Engineer: The target is osmotically inducible protein C from bacteria, possibly just one domain of it. The site covers several strands, a neighbouring helix and the end of the chain. The binder is an antibody Fv.

Target sequence: MKKESINVRWKEGMFFEAKVDGFKVAIDADPEFGGRSKGPKPKPLMMVALAGCTGMDTVSLLNKMRVNYESLNIVVEGELTEEHPKHFTKMKVIYELKGENIDIKKVQKAVELSKEKYCGVSYSYKRVMDLEYEIRILD

Starting design: VH: EVQLVESGAEVKKPGSSVKVSCKASGGTFSDYYISWVRQAPGQGLEWMGRIVLSKGKTRYAQKFQGRVTITADESTSTAYMELSSLRSEDTAVYYCARSSYRASSGRLQYWGQGTTVTVSS VL: QSALTQPASVSGSLGQSVTISCTGTSSDVGYTYSFSWYQQHPGKAPNLMIYDSWRADGVSNRFSGSKSGNTASLTISGLQAEDEADYYCSSPDVYLRWVFGGGTKLTVL

Predicted complex (target, then binder):
Amino acid sequence: MKKESINVRWKEGMFFEAKVDGFKVAIDADPEFGGRSKGPKPKPLMMVALAGCTGMDTVSLLNKMRVNYESLNIVVEGELTEEHPKHFTKMKVIYELKGENIDIKKVQKAVELSKEKYCGVSYSYKRVMDLEYEIRILD
Amino acid sequence: EVQLVESGAEVKKPGSSVKVSCKASGGTFSDYYISWVRQAPGQGLEWMGRIVLSKGKTRYAQKFQGRVTITADESTSTAYMELSSLRSEDTAVYYCARSSYRASSGRLQYWGQGTTVTVSS
Amino acid sequence: QSALTQPASVSGSLGQSVTISCTGTSSDVGYTYSFSWYQQHPGKAPNLMIYDSWRADGVSNRFSGSKSGNTASLTISGLQAEDEADYYCSSPDVYLRWVFGGGTKLTVL
Repeated sequence: MKKESINVRWKEGMFFEAKVDGFKVAIDADPEFGGRSKGPKPKPLMMVALAGCTGMDTVSLLNKMRVNYESLNIVVEGELTEEHPKHFTKMKVIYELKGENIDIKKVQKAVELSKEKYCGVSYSYKRVMDLEYEIRILD
Repeated sequence: EVQLVESGAEVKKPGSSVKVSCKASGGTFSDYYISWVRQAPGQGLEWMGRIVLSKGKTRYAQKFQGRVTITADESTSTAYMELSSLRSEDTAVYYCARSSYRASSGRLQYWGQGTTVTVSS
Repeated sequence: QSALTQPASVSGSLGQSVTISCTGTSSDVGYTYSFSWYQQHPGKAPNLMIYDSWRADGVSNRFSGSKSGNTASLTISGLQAEDEADYYCSSPDVYLRWVFGGGTKLTVL
């Protein structure tokens, strides 16, 4: 078992700062909740982690499959409960590709492999929420 | 809030063309799709085509390929649908509908009020 | 997806539940197709109710959606008189070209 550790330091008010892999990550609340918007709120970072993890899998797999895409963008939509603790009950991951003659079956395979085999974030999240996946080829 | 307002009702003769407008207002979206969906009296919804408003790229249903032209004017946030060689069976209500380009959810979230086009001799 | 099949009509009594089905012809599962449901009252524009399992803003939790394979289902619980309307499913392809089902007329008895 490999152990990982990060440090998240309170700075002032609702503002926190972490050092993750040598990079600073600012975390703050909106003014409505006592923050100063010096960084993202914590819960949206869960969606960033999912998109980043499955995005790296997808890039790696598409390159190995020789799919010639011009761009990849990943949108994550999520639904939160209204009652405390306010938590995600579902997320949808939308893979937006641009490119000529993209082989959709290879893209489908890459997403399936990420979902079922490689993405550790997906693995953890699907135990506590519903995950849906979509693929789009944009103009 | 997003609103789609369509142009007024039209009465046309067979063989002519009709051009319906759809003006989008409200919201903060930078890009979106505008679809055109028609409904003949007593019939179901029929998708005709769509345009990416900011890029002008179009896709059409095969049934209408060659007769429909969808255009957009980004500066006025307006899409247009022109249907040529009109026949009596083109009598219908023509709706515009909008979905997000970047969020590409595949849902037609906002609808215009509909434009009645009547084709009669 | 070239066609979506819905029943022409369904009926239910006040307070009961009904389910409307929508079946596509494609064998692709889950990643390139999604289903949405639209409610239309006479003389009105369609109104988005459900996208896959997600409710549109302002839609009662009496409405729920699901899909399995090429089949989507819309379930309406606790039927009310105002639920009497036409219901359409739709499914776009990955290039955002839409097709609609033929529509289902819901009658509330």

Analyst: Every structure and binding effect here is a computer prediction, not a measurement. Numbering runs sequentially along each chain rather than by an antibody scheme. Binder residues are marked heavy or light.

Engineer: The first round is light T32W, in CDR-L1. What does the threonine touch, and how does the substitution fare?

Analyst: It rests against I104 and Q108 on the target's helix. Predicted binding is essentially unchanged, so the starting design stays. Tryptophan reaches target Q108, V111, E112, Y133 and I135, but covering more surface brings no clear benefit.

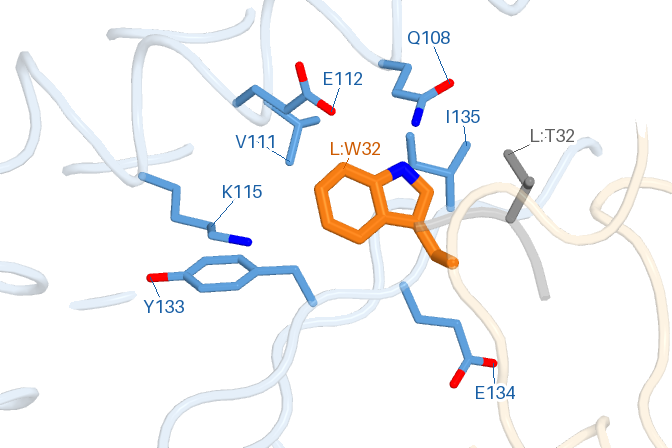
Light T32W near target Q108, V111, E112, Y133 and I135, with the old side chain gray, the new one orange and target residues blue. These views use one predicted model apiece and draw its polar contacts as dashes; the text follows the consensus of the predictions, so the two can differ.

Engineer: What about heavy S105E, in CDR-H3?

Analyst: The serine grazes target I94, E134 and R136. The variant ranks worse and is dropped. Its pose is too uncertain to read contacts from, though repulsion between the new glutamate and target E134 is one possibility.

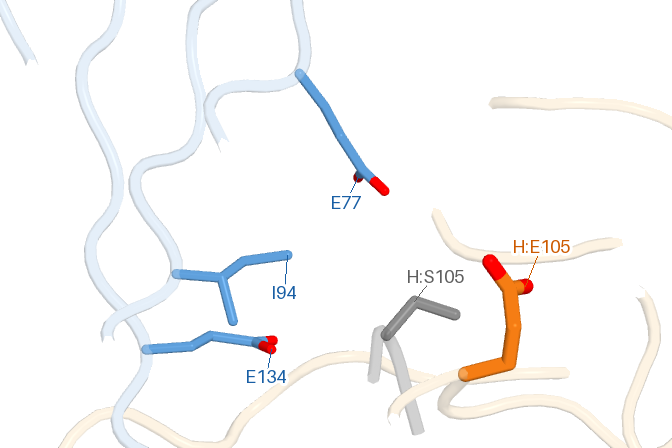
Heavy S105E with target E77, I94 and E134.

Engineer: And heavy A103G, in the same loop?

Analyst: The alanine makes only faint contact with target V75, E77, I94 and E96. Predicted binding is greatly improved, and this becomes the best design so far. The glycine backbone forms a hydrogen bond to target E96. Losing the methyl group probably lets the loop approach the strands more closely, or adopt a bend that alanine disfavors.

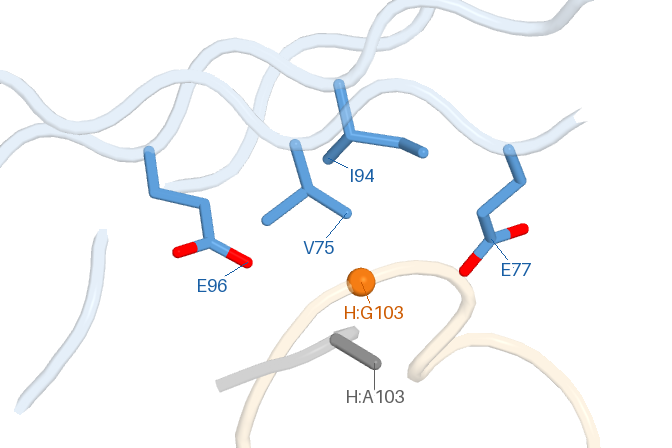
Heavy A103G with target V75, E77, I94 and E96.

Engineer: With that glycine in place, what does light T32W do?

Analyst: Here the threonine lies against target I135. The variant ranks about the same as the best design so far, so threonine stays. Tryptophan covers the same patch as before. Light D28 gains a salt bridge to target K105, while light S34 loses its hydrogen bond to target R136. On both backgrounds, the extra bulk seems tolerated without being useful.

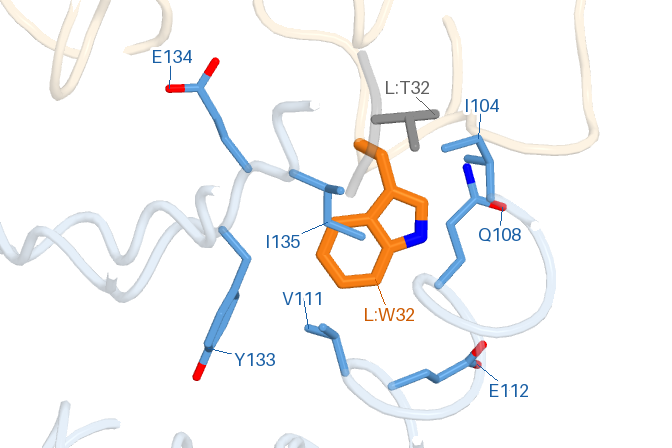
Light T32W with target I104, Q108, V111, E112, Y133 and I135.

Engineer: How does heavy G103F compare?

Analyst: It replaces the glycine whose backbone bonds to target E96. Predicted binding is sharply reduced, and glycine is kept. No reliable pose emerges, so the reason is a guess: a phenyl ring may not fit where even alanine's methyl appears costly.

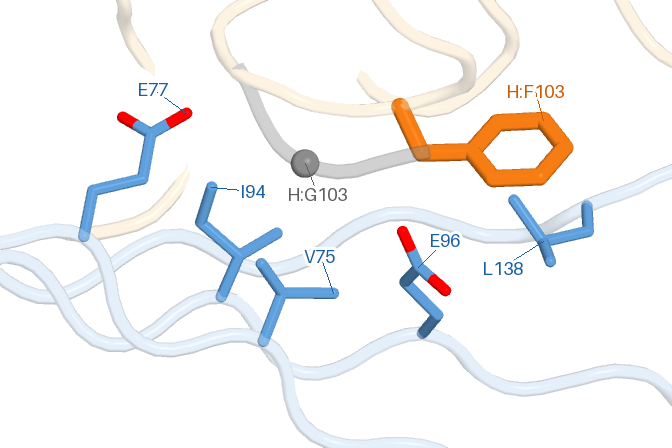
Heavy G103F with target V75, E77, I94, E96 and L138.

Engineer: What happens with heavy Y101L, also in CDR-H3?

Analyst: The tyrosine leans on target L138 and hydrogen-bonds to the backbone of target D139. Leucine ranks far worse and is set aside. Its backbone bonds to target R136 instead, as does that of heavy G103. Heavy S105 gains a bond to target E134, and light S34 loses its bond to R136. The tyrosine probably holds the end of the target chain by combining a broad ring with a hydroxyl, and leucine has neither.

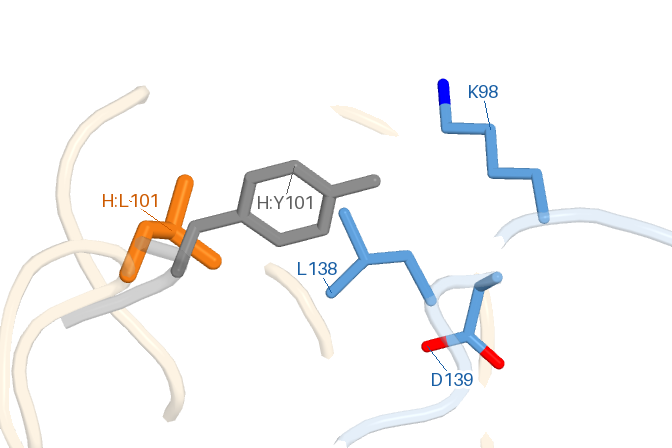
Heavy Y101L with target K98, L138 and D139.

Engineer: And the adjacent substitution, heavy R102K?

Analyst: The arginine contacts target N73 and forms a salt bridge with target E96. This round brings a large reduction in predicted binding, so arginine remains. Lysine only brushes E96, although light S34 gains a hydrogen bond to target E134. Positive charge alone seems insufficient; the bridge may need arginine's reach and its flat, branched tip.

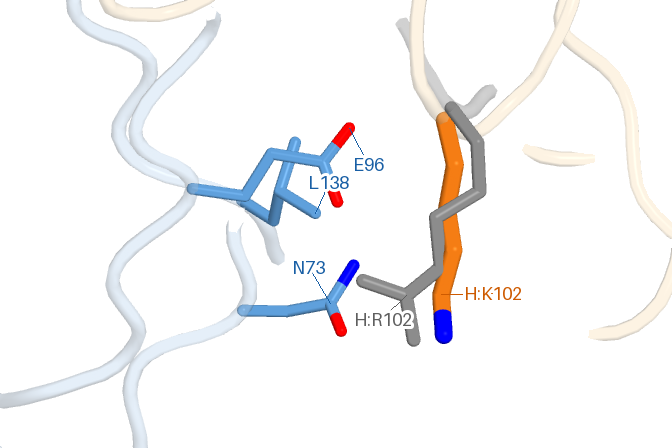
Heavy R102K with target N73, E96 and L138.

Engineer: In CDR-H2, what comes of heavy R50K?

Analyst: That arginine forms a salt bridge with target D139. The variant ranks far worse and is not carried forward. Lysine still makes the bridge, heavy Y33 adds a hydrogen bond to D139, and light S34 loses its bond to target R136. These contacts do not explain so large a drop.

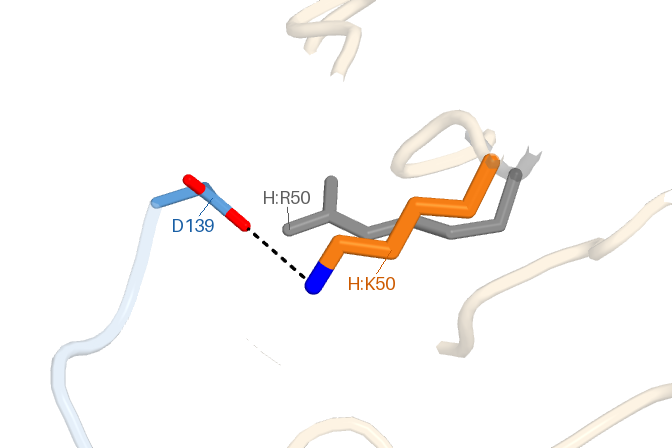
Heavy R50K with target D139.

Engineer: What about light D93E, in CDR-L3?

Analyst: The aspartate is in marginal contact with target R136. Predicted binding is much reduced, leaving the best design so far as it is. Glutamate finds no consistent partner, and the binder shifts on the target. Heavy R102 and G103 both lose their bonds to target E96, while heavy R107 pairs with target E77 but also nears the like-charged target R136. The shorter aspartate may support a loop shape on which the wider pose depends.

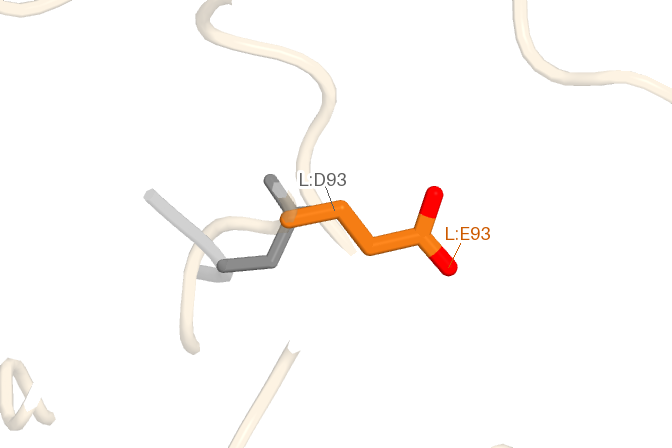
Light D93E, with no target residue close enough to be drawn.

Engineer: Light Y51Q is a framework substitution. How does it rank?

Analyst: The tyrosine has no persistent target contact in the best design so far. With glutamine the design ranks far worse, so tyrosine is retained. Glutamine hydrogen-bonds to target E134, and the pose moves. Light CDR-L1 picks up contacts, but heavy R102, G103 and S104 lose bonds to target E96 and E77. The ring plausibly props up the neighbouring loops, a role that a new hydrogen bond would not replace.

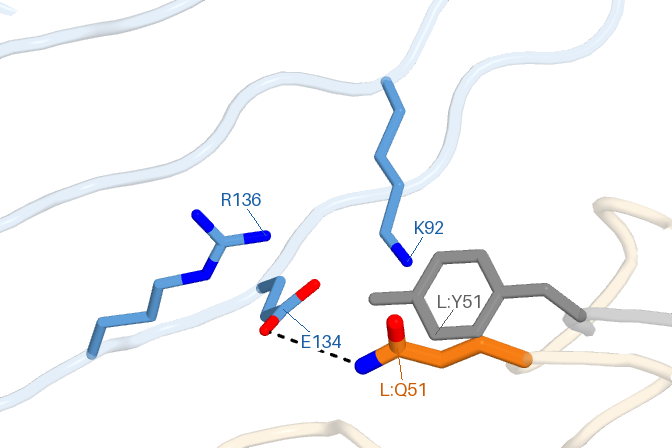
Light Y51Q with target K92, E134 and R136.

Engineer: What does heavy G103W give?

Analyst: The starting point is again glycine, with its backbone bond to target E96. Tryptophan greatly reduces predicted binding and is discarded. It lies against target V75, but heavy S104 loses its backbone bond to target E77, and light Y31 and S34 lose contacts with target K115 and R136, respectively. The large ring probably wedges the loop away from the strands.

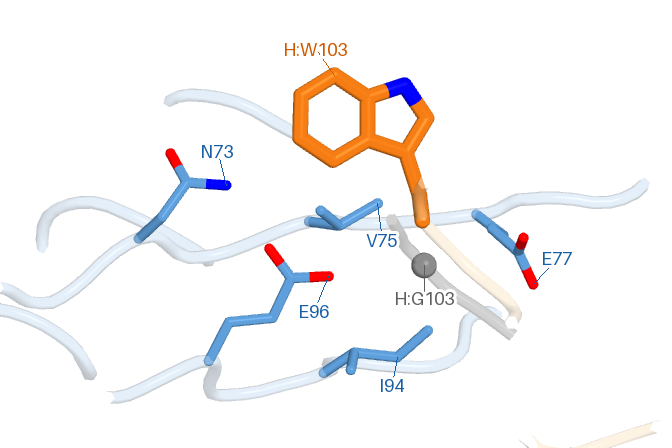
Heavy G103W with target N73, V75, E77, I94 and E96.

Engineer: And heavy G103L?

Analyst: Compared with the same glycine bonded to target E96, leucine ranks far worse, and glycine stays. Leucine makes no lasting contact with the target. Its neighbours change partners: heavy R102 engages target E77 and I94, while heavy S104 trades E77 for E96. Since alanine, phenylalanine, tryptophan and leucine all trail glycine, the position seems to need either minimal size or glycine's backbone freedom.

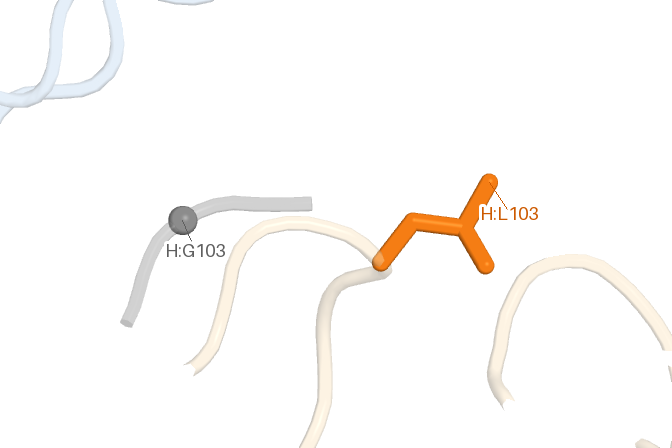
Heavy G103L, with the old binder laid onto the new pose and no target residue close enough to be drawn.

Engineer: How does heavy R50Y fare?

Analyst: It replaces the arginine paired with target D139. Predicted binding is strongly reduced, so arginine is kept. Tyrosine hydrogen-bonds to D139, and heavy Y33 and K57 also form new bonds to it. However, the binder repositions, and heavy CDR-H3 loses bonds to target E96 and E77. Taken with the lysine result, this suggests that arginine's particular geometry matters beyond simply reaching D139.

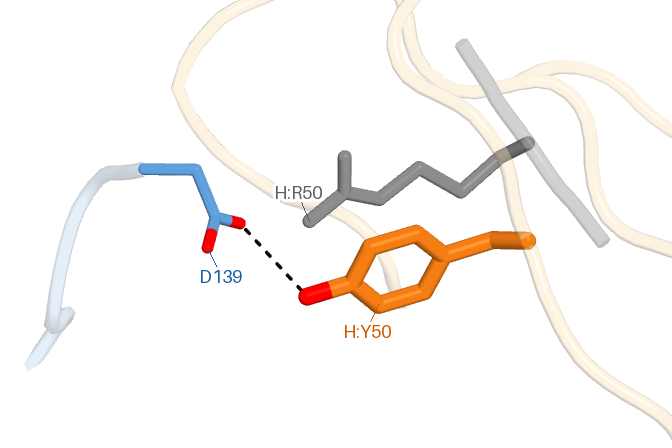
Heavy R50Y with target D139.

Engineer: In CDR-L2, what is the effect of light W54H?

Analyst: The tryptophan spreads across target E77, G78, E79, K90, M91 and K92, and hydrogen-bonds to target E132. Histidine ranks far worse and is not adopted. It retains only a glancing contact with E79. Target G78 has no side chain, which probably leaves a shallow hollow that tryptophan's double ring covers and the smaller ring cannot.

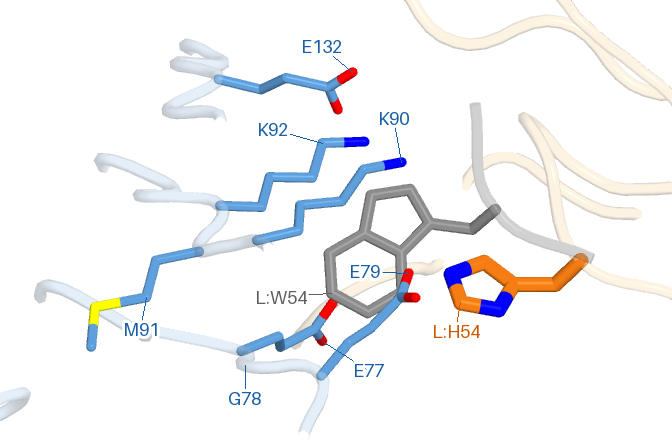
Light W54H with target E77, G78, E79, K90, M91, K92 and E132.

Engineer: And light S53I, beside it?

Analyst: The serine hydrogen-bonds to target K90 and E132, and its backbone also bonds to K90. Predicted binding is reduced, so serine remains. Isoleucine keeps the backbone bond and rests against both residues, but has no hydroxyl for the other bonds. Light Y31 also loses packing with target E112 and K115, and light S34 its bond to target R136. This charged spot appears to prefer a small polar partner.

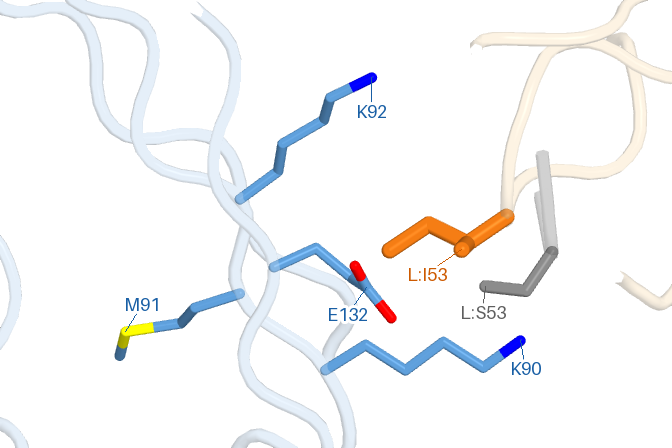
Light S53I with target K90, M91, K92 and E132.

Engineer: What about heavy S104L, in CDR-H3?

Analyst: This serine hydrogen-bonds to target E77 through both backbone and side chain. Predicted binding is improved, making the variant the best design so far. Leucine gives up those bonds and settles against target E77 and K92. Heavy S105 gains a hydrogen bond to target R136 as light S34 loses one. Glutamate and lysine have nonpolar stems, and covering them may be worth more than hydrogen bonds that compete with water.

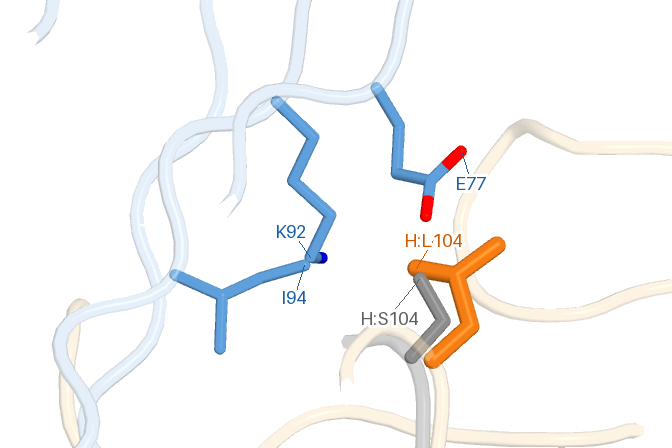
Heavy S104L with target E77, K92 and I94.

Engineer: Which design is best overall?

Analyst: The one carrying heavy A103G + S104L. It ranks far better than the start, and its predicted interface is moderately confident.

Final design: VH: EVQLVESGAEVKKPGSSVKVSCKASGGTFSDYYISWVRQAPGQGLEWMGRIVLSKGKTRYAQKFQGRVTITADESTSTAYMELSSLRSEDTAVYYCARSSYRGLSGRLQYWGQGTTVTVSS VL: QSALTQPASVSGSLGQSVTISCTGTSSDVGYTYSFSWYQQHPGKAPNLMIYDSWRADGVSNRFSGSKSGNTASLTISGLQAEDEADYYCSSPDVYLRWVFGGGTKLTVL

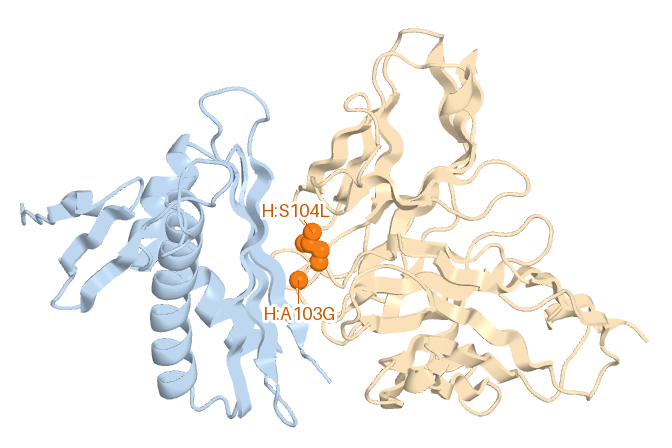
The whole final complex, with the target pale blue, the binder pale orange and the changed side chains of heavy A103G + S104L as orange spheres.

Engineer: So what does this target want from a binder?

Analyst: The predictions favor a heavy CDR-H3 that sits close to the strands, with glycine at heavy 103 and arginine at heavy 102 engaging target E96, and leucine at heavy 104 against target E77 and K92. At target L138 and D139, they favor tyrosine at heavy 101 and arginine at heavy 50. On the light chain, they favor the broad ring of W54 across the strands and the small hydroxyl side chain of S53 at target K90 and E132.

Light Y31 and V94 also make modelled backbone bonds to target I135 and I137, respectively, and heavy R59 bridges to target D139, though no round tests those positions. Light 32 takes threonine or tryptophan about equally well.

The predictions argue against adding a side chain at heavy 103, placing glutamate at heavy 105, or treating lysine as equivalent to arginine at heavy 50 and 102. They also favor keeping light Y51 and D93, whose replacements shift the pose despite how little those residues initially touch the target. New contacts are generally a poor trade here when they come with the loss of the bonds to target E96.